The target is a DUF6968 family protein from an unclassified Luteimonas, possibly just one domain of it: MDEDLPPIPDHDTPTIAERELVLREGEREQAVRVAFGTPRRDVPVADGGHDWRCPLRIVIGGDEIRRQGLGIDSWQALQVAFAIAREELATLAARPGAELRVLGVVLDPAHPELPHRPGPPWIP

The starting design is an 81-residue minibinder: QTLEELVNNPQALGNIPESVKKYSERFKVLLKESKDSEEVKKAITDYGASRLEKTMEKNPEVAKDKGAQAFLKFMQDYLAQ

The predicted pose of the binder on its target:
């Protein structure tokens, strides 16, 4: 992708949705921030039009991973970006000895969907 | 034939238009970033199929091309799994 598309400038990627998680590796705890930027219609296509991309940042402590989801509209670009974010978080959760918590729930690396709602503790 | 094999060797579908070749190169790059995640592969493939469908709607030469048709069908079959 980088060969065909310039990077989106930082000042042009306002965050439209974000979530904070905690990565624990033994005694070390790090904040993890997942942030989606405004989808942009700036992906050239052969017929002279443009498709969409949704910027995605994942910040782990002080380190940043940048990704983007592509789509024929902003909806699909968001869907692709969300799938990428879930996979990146699943990779973090799969590190040996790691625990990644989202909304108080430990992410299971064997199920790459982010936990949305744990079952209530009073219902098995 | 796997999705990765088809994207890496689109000429196996015969002569394909340059616009379809460009899409296959873009999808190759996106698929390398998928880390073998089925969710990400399906999301990227859904974009690829959507884009090729839209290109075929606007370009009768691409719509009639047997290589483009085969590529689209392969992506649709993958998504239906």
């Amino acid at each position: 992708m980088d060969e065909d598309l310039p990077p989106i400038p930082d000042h042009d990627t306002p965050t439209i949705a974000e979530r904070e998680l905690v990565l624990r590796e033994g005694e070390r705890e790090q904040a993890v921030r997942v942030a989606f930027g405004t989808p942009r219609r700036d992906v050239p296509v052969a017929d002279g039009g443009h498709d969409w991309r949704c910027p995605l940042r994942i910040v782990i402590g002080g380190d940043e991973i940048r990704r983007q989801g592509l789509g024929i509209d902003s909806w699909q670009a968001l869907q692709v970006a969300f799938a990428i974010a879930r996979e990146e978080l699943a990779t973090l959760a799969a590190r040996p000895g790691a625990e990644l918590r989202v909304l108080g729930v430990v992410l299971d690396p064997a199920h790459p969907e982010l936990p949305h709602r744990p079952g209530p503790p009073w219902i098995p | 034939q796997t999705l990765e094999e088809l994207v890496n060797n689109p000429q196996a579908l015969g002569n394909i238009p340059e616009s379809v070749k460009k899409y296959s190169e873009r999808f190759k790059v996106l698929l390398k970033e998928s880390k073998d995640s089925e969710e990400v592969k399906k999301a990227i493939t859904d974009y690829g199929a959507s884009r090729l469908e839209k290109t075929m709607e606007k370009n009768p030469e691409v719509a009639k091309d047997k290589g483009a048709q085969a590529f689209l069908k392969f992506m649709q079959d993958y998504l239906a799994q």

Every structure and binding outcome here comes from computation, and none has been measured.

The site combines a target helix, running through Gln76, Val80, Ala83, Ile84, Arg86 and Glu87, with strands and loops bearing Val45, Asp51, Leu70, Gly71 and Ile72. The binder's third helix lies across it, with its second helix and the connecting loop alongside. Each round makes a few swaps in the incumbent, the best design so far.

What effect does L30F+E39L+D46N have on affinity for the target? Predicted affinity falls sharply. Binder Phe30 rests against target Leu70 and Val80, whereas Leu30 lay against Met1. Leu39 keeps Glu39's packing on target Ala83 and Arg86 but, being uncharged, loses the salt bridge to the arginine. Asn46 only grazes target Gln76, to which Asp46 made hydrogen bonds. The cost cannot be assigned to any one swap.

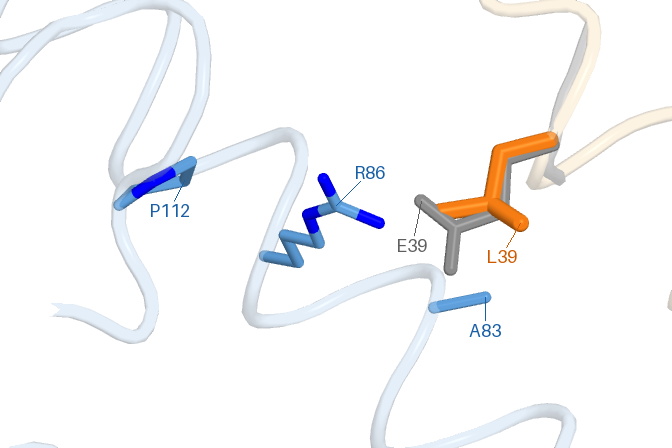
E39L beside target Ala83 and Arg86, with the old side chain in gray, the new one in orange and target residues in blue. These views use one predicted model apiece and draw its polar contacts as dashes; a bond that most other predictions lack is treated as absent in the text.

If we swap in R26K+S37D+E39G, does the binder hold on any differently? Yes, its modelled grip is far weaker. Binder Arg26 donated a hydrogen bond to the backbone of target Pro44, while Lys26 merely brushes Asp2. Asp37 gives up serine's hydrogen bond to target Glu87 and sets one acid against another, which is probably unfavorable. Gly39 has no side chain to reach target Arg86.

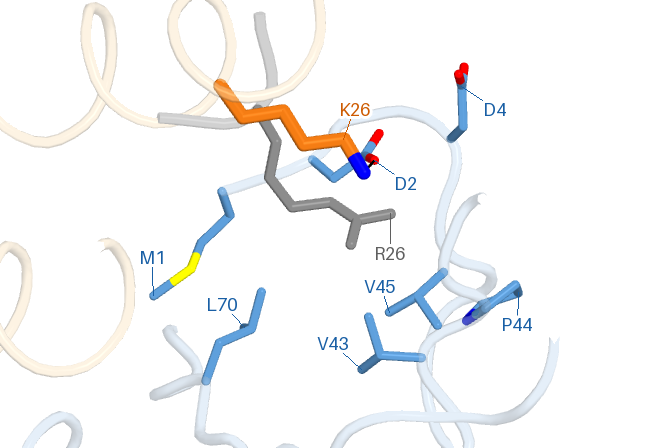
R26K with target Asp2, Val43, Pro44 and Val45.

What's the binding outcome of K35Q+Y47N? A large predicted reduction, with no reliable placement of the binder. Binder Tyr47 spread its ring over target Leu70, Gly71, Ile72 and Gln76 and hydrogen-bonded to Asp51. Asparagine is likely too small for both jobs. Gln35 also lacks the charge that paired Lys35 with target Glu88.

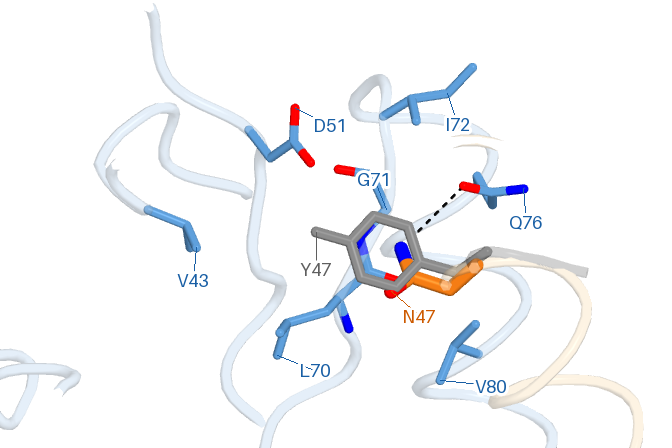
Y47N with target Asp51, Leu70, Gly71, Ile72 and Gln76.

Does Y23F+R51E make this a weaker binder? Yes, it is predicted to be weaker. Binder Glu51 still leans on target Val45, but it puts a negative charge beside target Asp51, where Arg51 made a salt bridge. Binder Lys54 takes over that pairing, perhaps softening the loss. Position 23 only goes from grazing target Val45 to no lasting contact, so the charge reversal is the likelier cause.

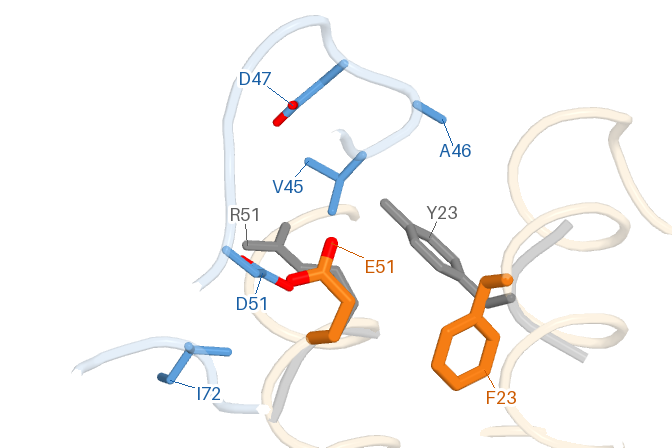
R51E and Y23F with target Val45, Asp47 and Asp51.

How does K35S+R51N affect affinity? Computed affinity drops steeply, and the binder finds no dependable position. Both swaps replace a long, positive side chain with a short, neutral one, removing the charges that paired with target Glu88 and Asp51. Losing these together may be the cause, though there are no trustworthy new contacts to check.

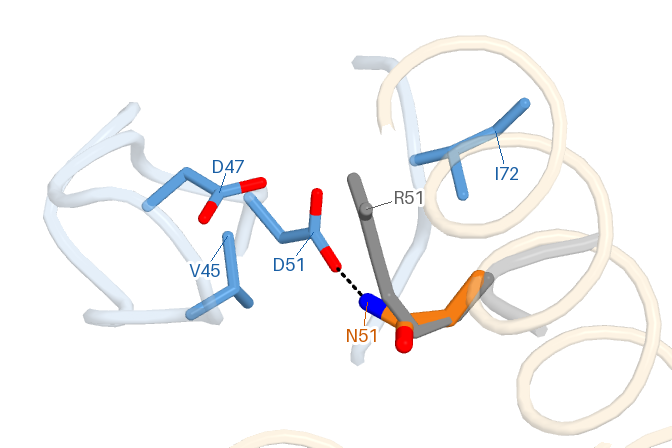
R51N with target Val45, Asp47 and Asp51.

With S37Y+D46S+Y47S swapped in, does the hold change? Yes, the predicted hold is much poorer, and the docking is again uncertain. Binder Ser47 cannot cover the surface that tyrosine did, Ser46 removes the carboxylate that bonded to target Gln76, and Tyr37 puts a bulky ring where a small serine met target Glu87. The missing ring at 47 is a suspect, but it is not tested alone.

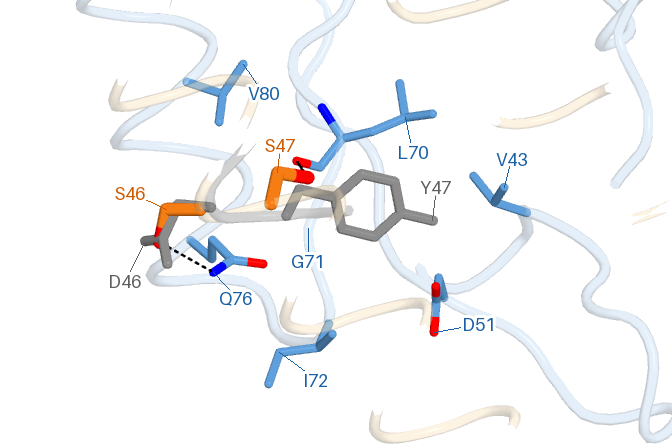
Y47S and D46S with target Asp51, Leu70, Ile72 and Gln76.

What comes of S34K+E39Y? No meaningful shift in predicted binding. Binder Tyr39 packs against target Ala83 and Arg86 without glutamate's salt bridge, suggesting that this bridge is dispensable. Lys34, replacing a serine that skimmed target Glu87, pairs with target Glu88 near Arg67, just as binder Lys35 loses those contacts. One lysine seems to stand in for the other.

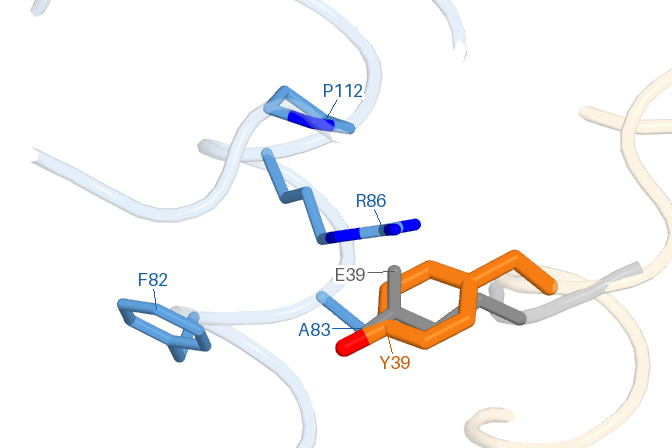
E39Y with target Phe82, Ala83 and Arg86.

Does Y23P+K35Y+S37H weaken binding? Yes, by a wide margin in the prediction. Binder His37 preserves serine's hydrogen bond and packing with target Glu87, but Tyr35 loses the salt bridge to Glu88. Pro23 makes no lasting contact and sits in the binder's second helix. Proline cannot donate a backbone hydrogen bond, so some of the damage may be to the fold.

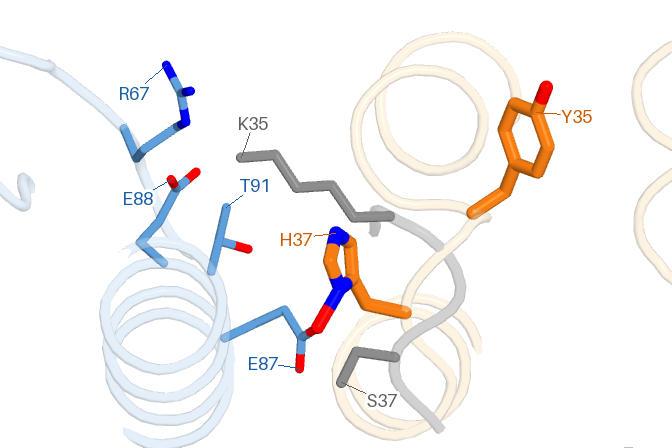
S37H and K35Y with target Arg67, Glu87 and Glu88.

What does Y23L+L30W do to affinity? It has no discernible effect on the computed value. Neither new side chain stays on the target, whereas binder Tyr23 grazed Val45 and Leu30 lay against Met1. The binder shifts, losing Arg26's hydrogen bond and Lys35's salt bridge, while its Asp36 and the backbone of its Ser37 meet target Glu87. Those gains may offset the losses.

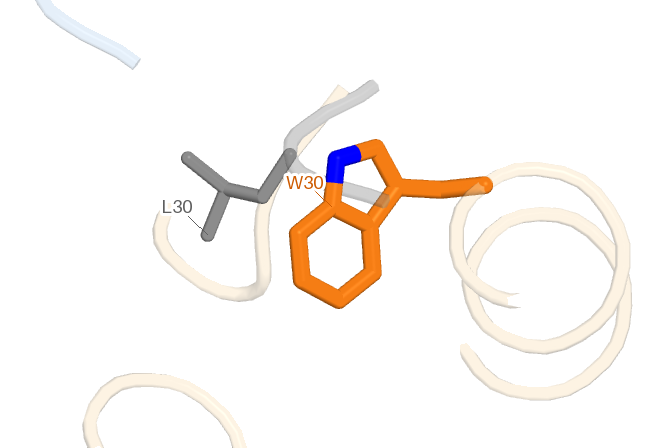
L30W, with the old binder laid onto the new pose and no target residue close enough to draw.

If we swap in L30A+K35L, is the grip any different? Yes, it is predicted to loosen greatly. Binder Ala30 loses target Met1, and Leu35 loses target Glu88. Yet both contacts also vanished in the previous round without harm, so they do not explain the drop. Unseen effects on the binder's own helix and loop are possible.

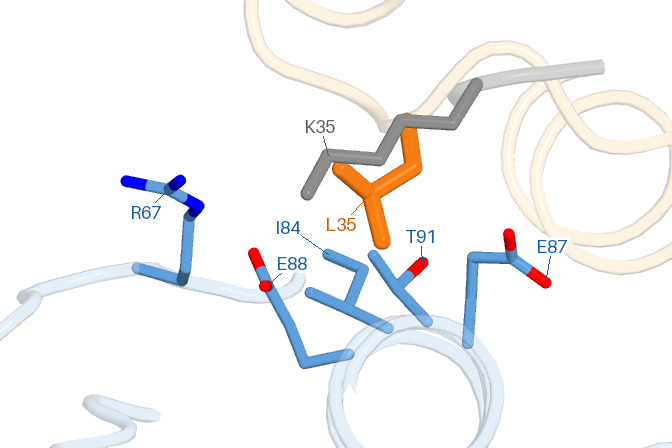
K35L with target Arg67, Glu87 and Glu88.

What's the outcome of E33D+E39K? Modelled binding stays about the same. Binder Asp33 gives up only a glancing touch on target Met1. Lys39 replaces a salt bridge with a like charge beside target Arg86, yet still packs against it. This reversal appears tolerable, perhaps because long, flexible side chains can hold their charged tips apart.

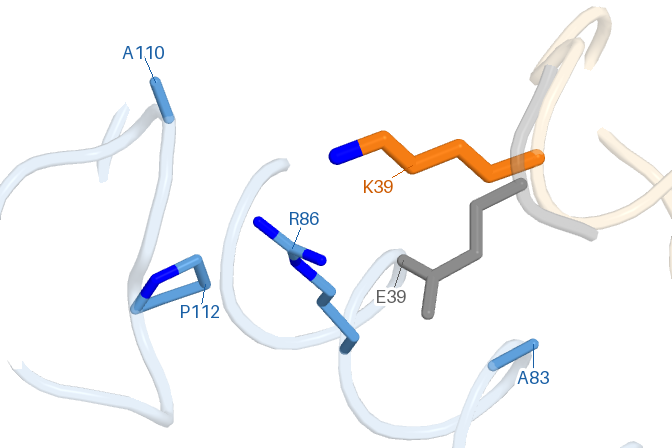
E39K with target Ala83 and Arg86.

Is the binder weaker with A43L+Y47H? Yes, far weaker as computed, with no convincing bound arrangement. Binder Ala43 sat against target Val80, where leucine may not fit. His47 is aromatic but shorter and more polar than tyrosine, and may fail to span from target Leu70 to Asp51. Either swap could be responsible.

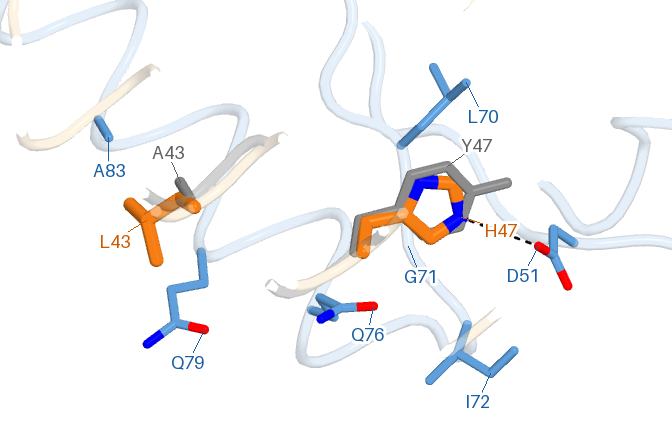
Y47H and A43L with target Asp51, Leu70, Gln76 and Ala83.

How does affinity respond to N8Q+Q11A+D36H? Predicted affinity increases, and this design becomes the incumbent. Binder Asp36 had no lasting contact, while His36 packs against target Glu87 and hydrogen-bonds to it. Trading an acid for a hydrogen-bond donor plausibly suits that glutamate. The binder shifts, adding a bond from its Ser37 backbone to Glu87 and shedding Arg26's hydrogen bond and Lys35's salt bridge. Binder positions 8 and 11 show no stable contact before or after, but may still contribute.

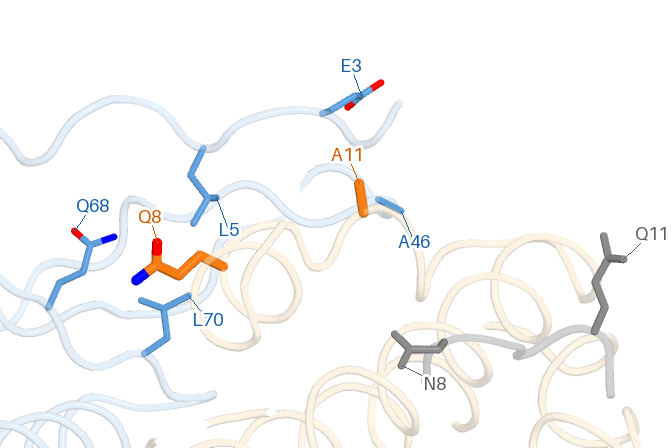
N8Q and Q11A near target Leu5, Ala46, Gln68 and Leu70, with the old binder laid onto the new pose.

If we swap P10D+E39R+Y47R into this incumbent, does it hold on differently? Yes, its expected hold is much weaker, and the binder moves. Binder Arg47 forms a salt bridge with target Asp51 and keeps Leu70 and Gly71, but loses Ile72 and Gln76, hinting that charge cannot replace the ring. Arg39 sets a like charge by target Arg86, although lysine there was tolerated. Neither proline nor aspartate at binder position 10 makes a lasting contact.

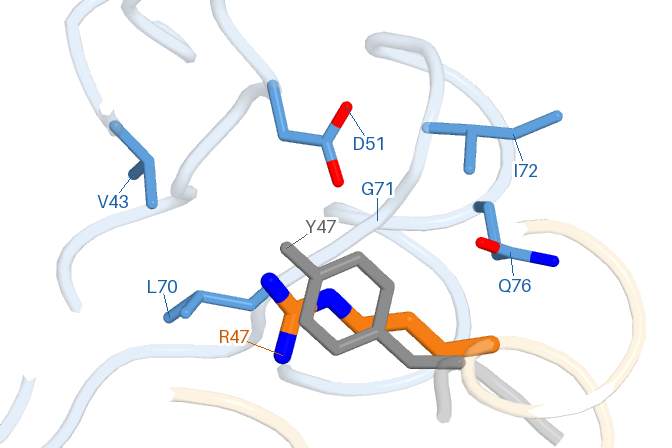
Y47R with target Asp51, Leu70, Gly71, Ile72 and Gln76.

What's the binding outcome of N9S+D46Y+S50G? No meaningful predicted shift. Binder Tyr46 and Gly50 lose the hydrogen bonds that aspartate and serine made to target Gln76, leaving only light touches on Gln76, Gln79 and Ile72. Ser9 drops a faint contact with target Asp2, while binder Pro10 settles against target Leu5 and Pro44. Either that packing compensates or the Gln76 bonds count for little.

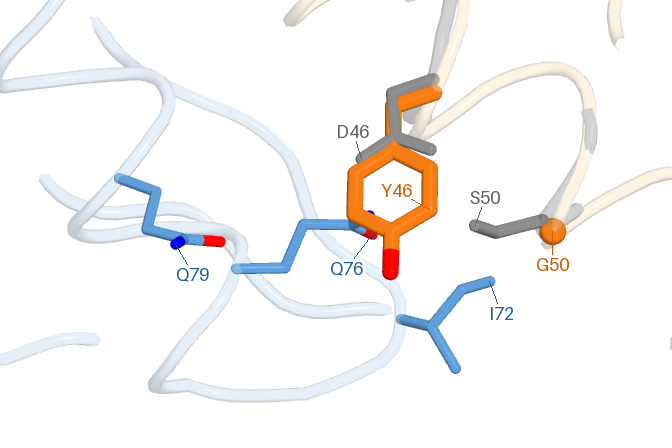
D46Y and S50G with target Ile72, Gln76 and Gln79.

Does L13M+E39D make this a weaker binder? No, a stronger one by prediction, and both swaps are carried forward. Binder Asp39, shorter than glutamate, loses the salt bridge and only skims target Ala83 and Arg86. Position 13 has no lasting contact as leucine or methionine. Binder Ala11 gains packing on target Val45, while Tyr47 loses Ile72. These contacts do not clearly explain the gain.

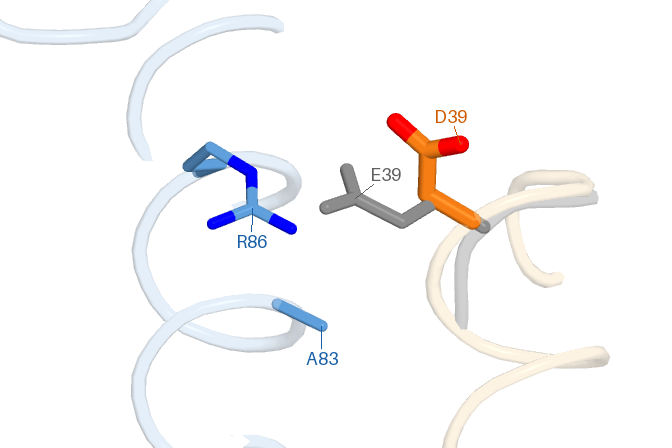
E39D with target Ala83 and Arg86.

The best design overall carries N8Q+Q11A+L13M+D36H+E39D and is predicted to bind far better than the start, through a confidently modelled interface: QTLEELVQNPAAMGNIPESVKKYSERFKVLLKESKHSEDVKKAITDYGASRLEKTMEKNPEVAKDKGAQAFLKFMQDYLAQ

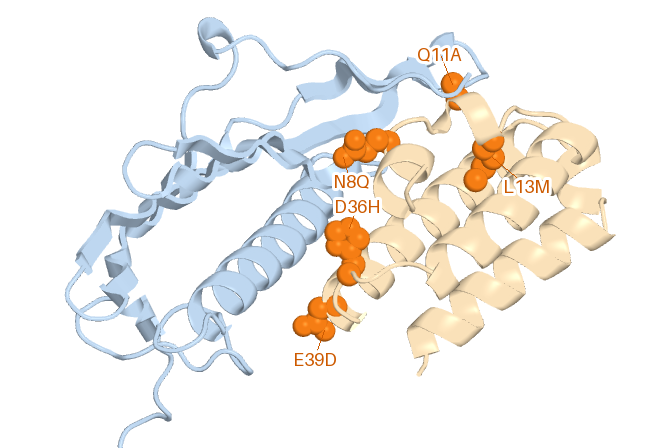
The whole final complex, with the target in pale blue, the binder in pale orange and side chains that differ from the start as orange spheres.

So what does this target want? The predictions favor tyrosine at binder position 47, covering target Leu70, Gly71 and Gln76 and hydrogen-bonding to Asp51, with a positive arginine at binder 51 pairing with the same aspartate. Every design that replaces either fares worse, though always alongside other swaps. The favored design keeps nonpolar Val40 and small Ala43 against the target helix, and meets target Glu87 with the hydrogen-bonding His36 and Ser37.

Around that core, binder Gln8 now bonds to target Gln68, Pro10 and Ala11 rest on target Val45, and Lys58 pairs with target Asp47. Binder Asp46 and Ser50 bond to target Gln76 but appear replaceable, and position 39 needs no salt bridge.

The predictions argue against acids facing target Asp51 or Glu87 from binder positions 51 or 37, and more tentatively against bulk at 43 or proline in the second helix. They also favor keeping binder Lys35: every design that replaces it does far worse, even though its salt bridge can be spared.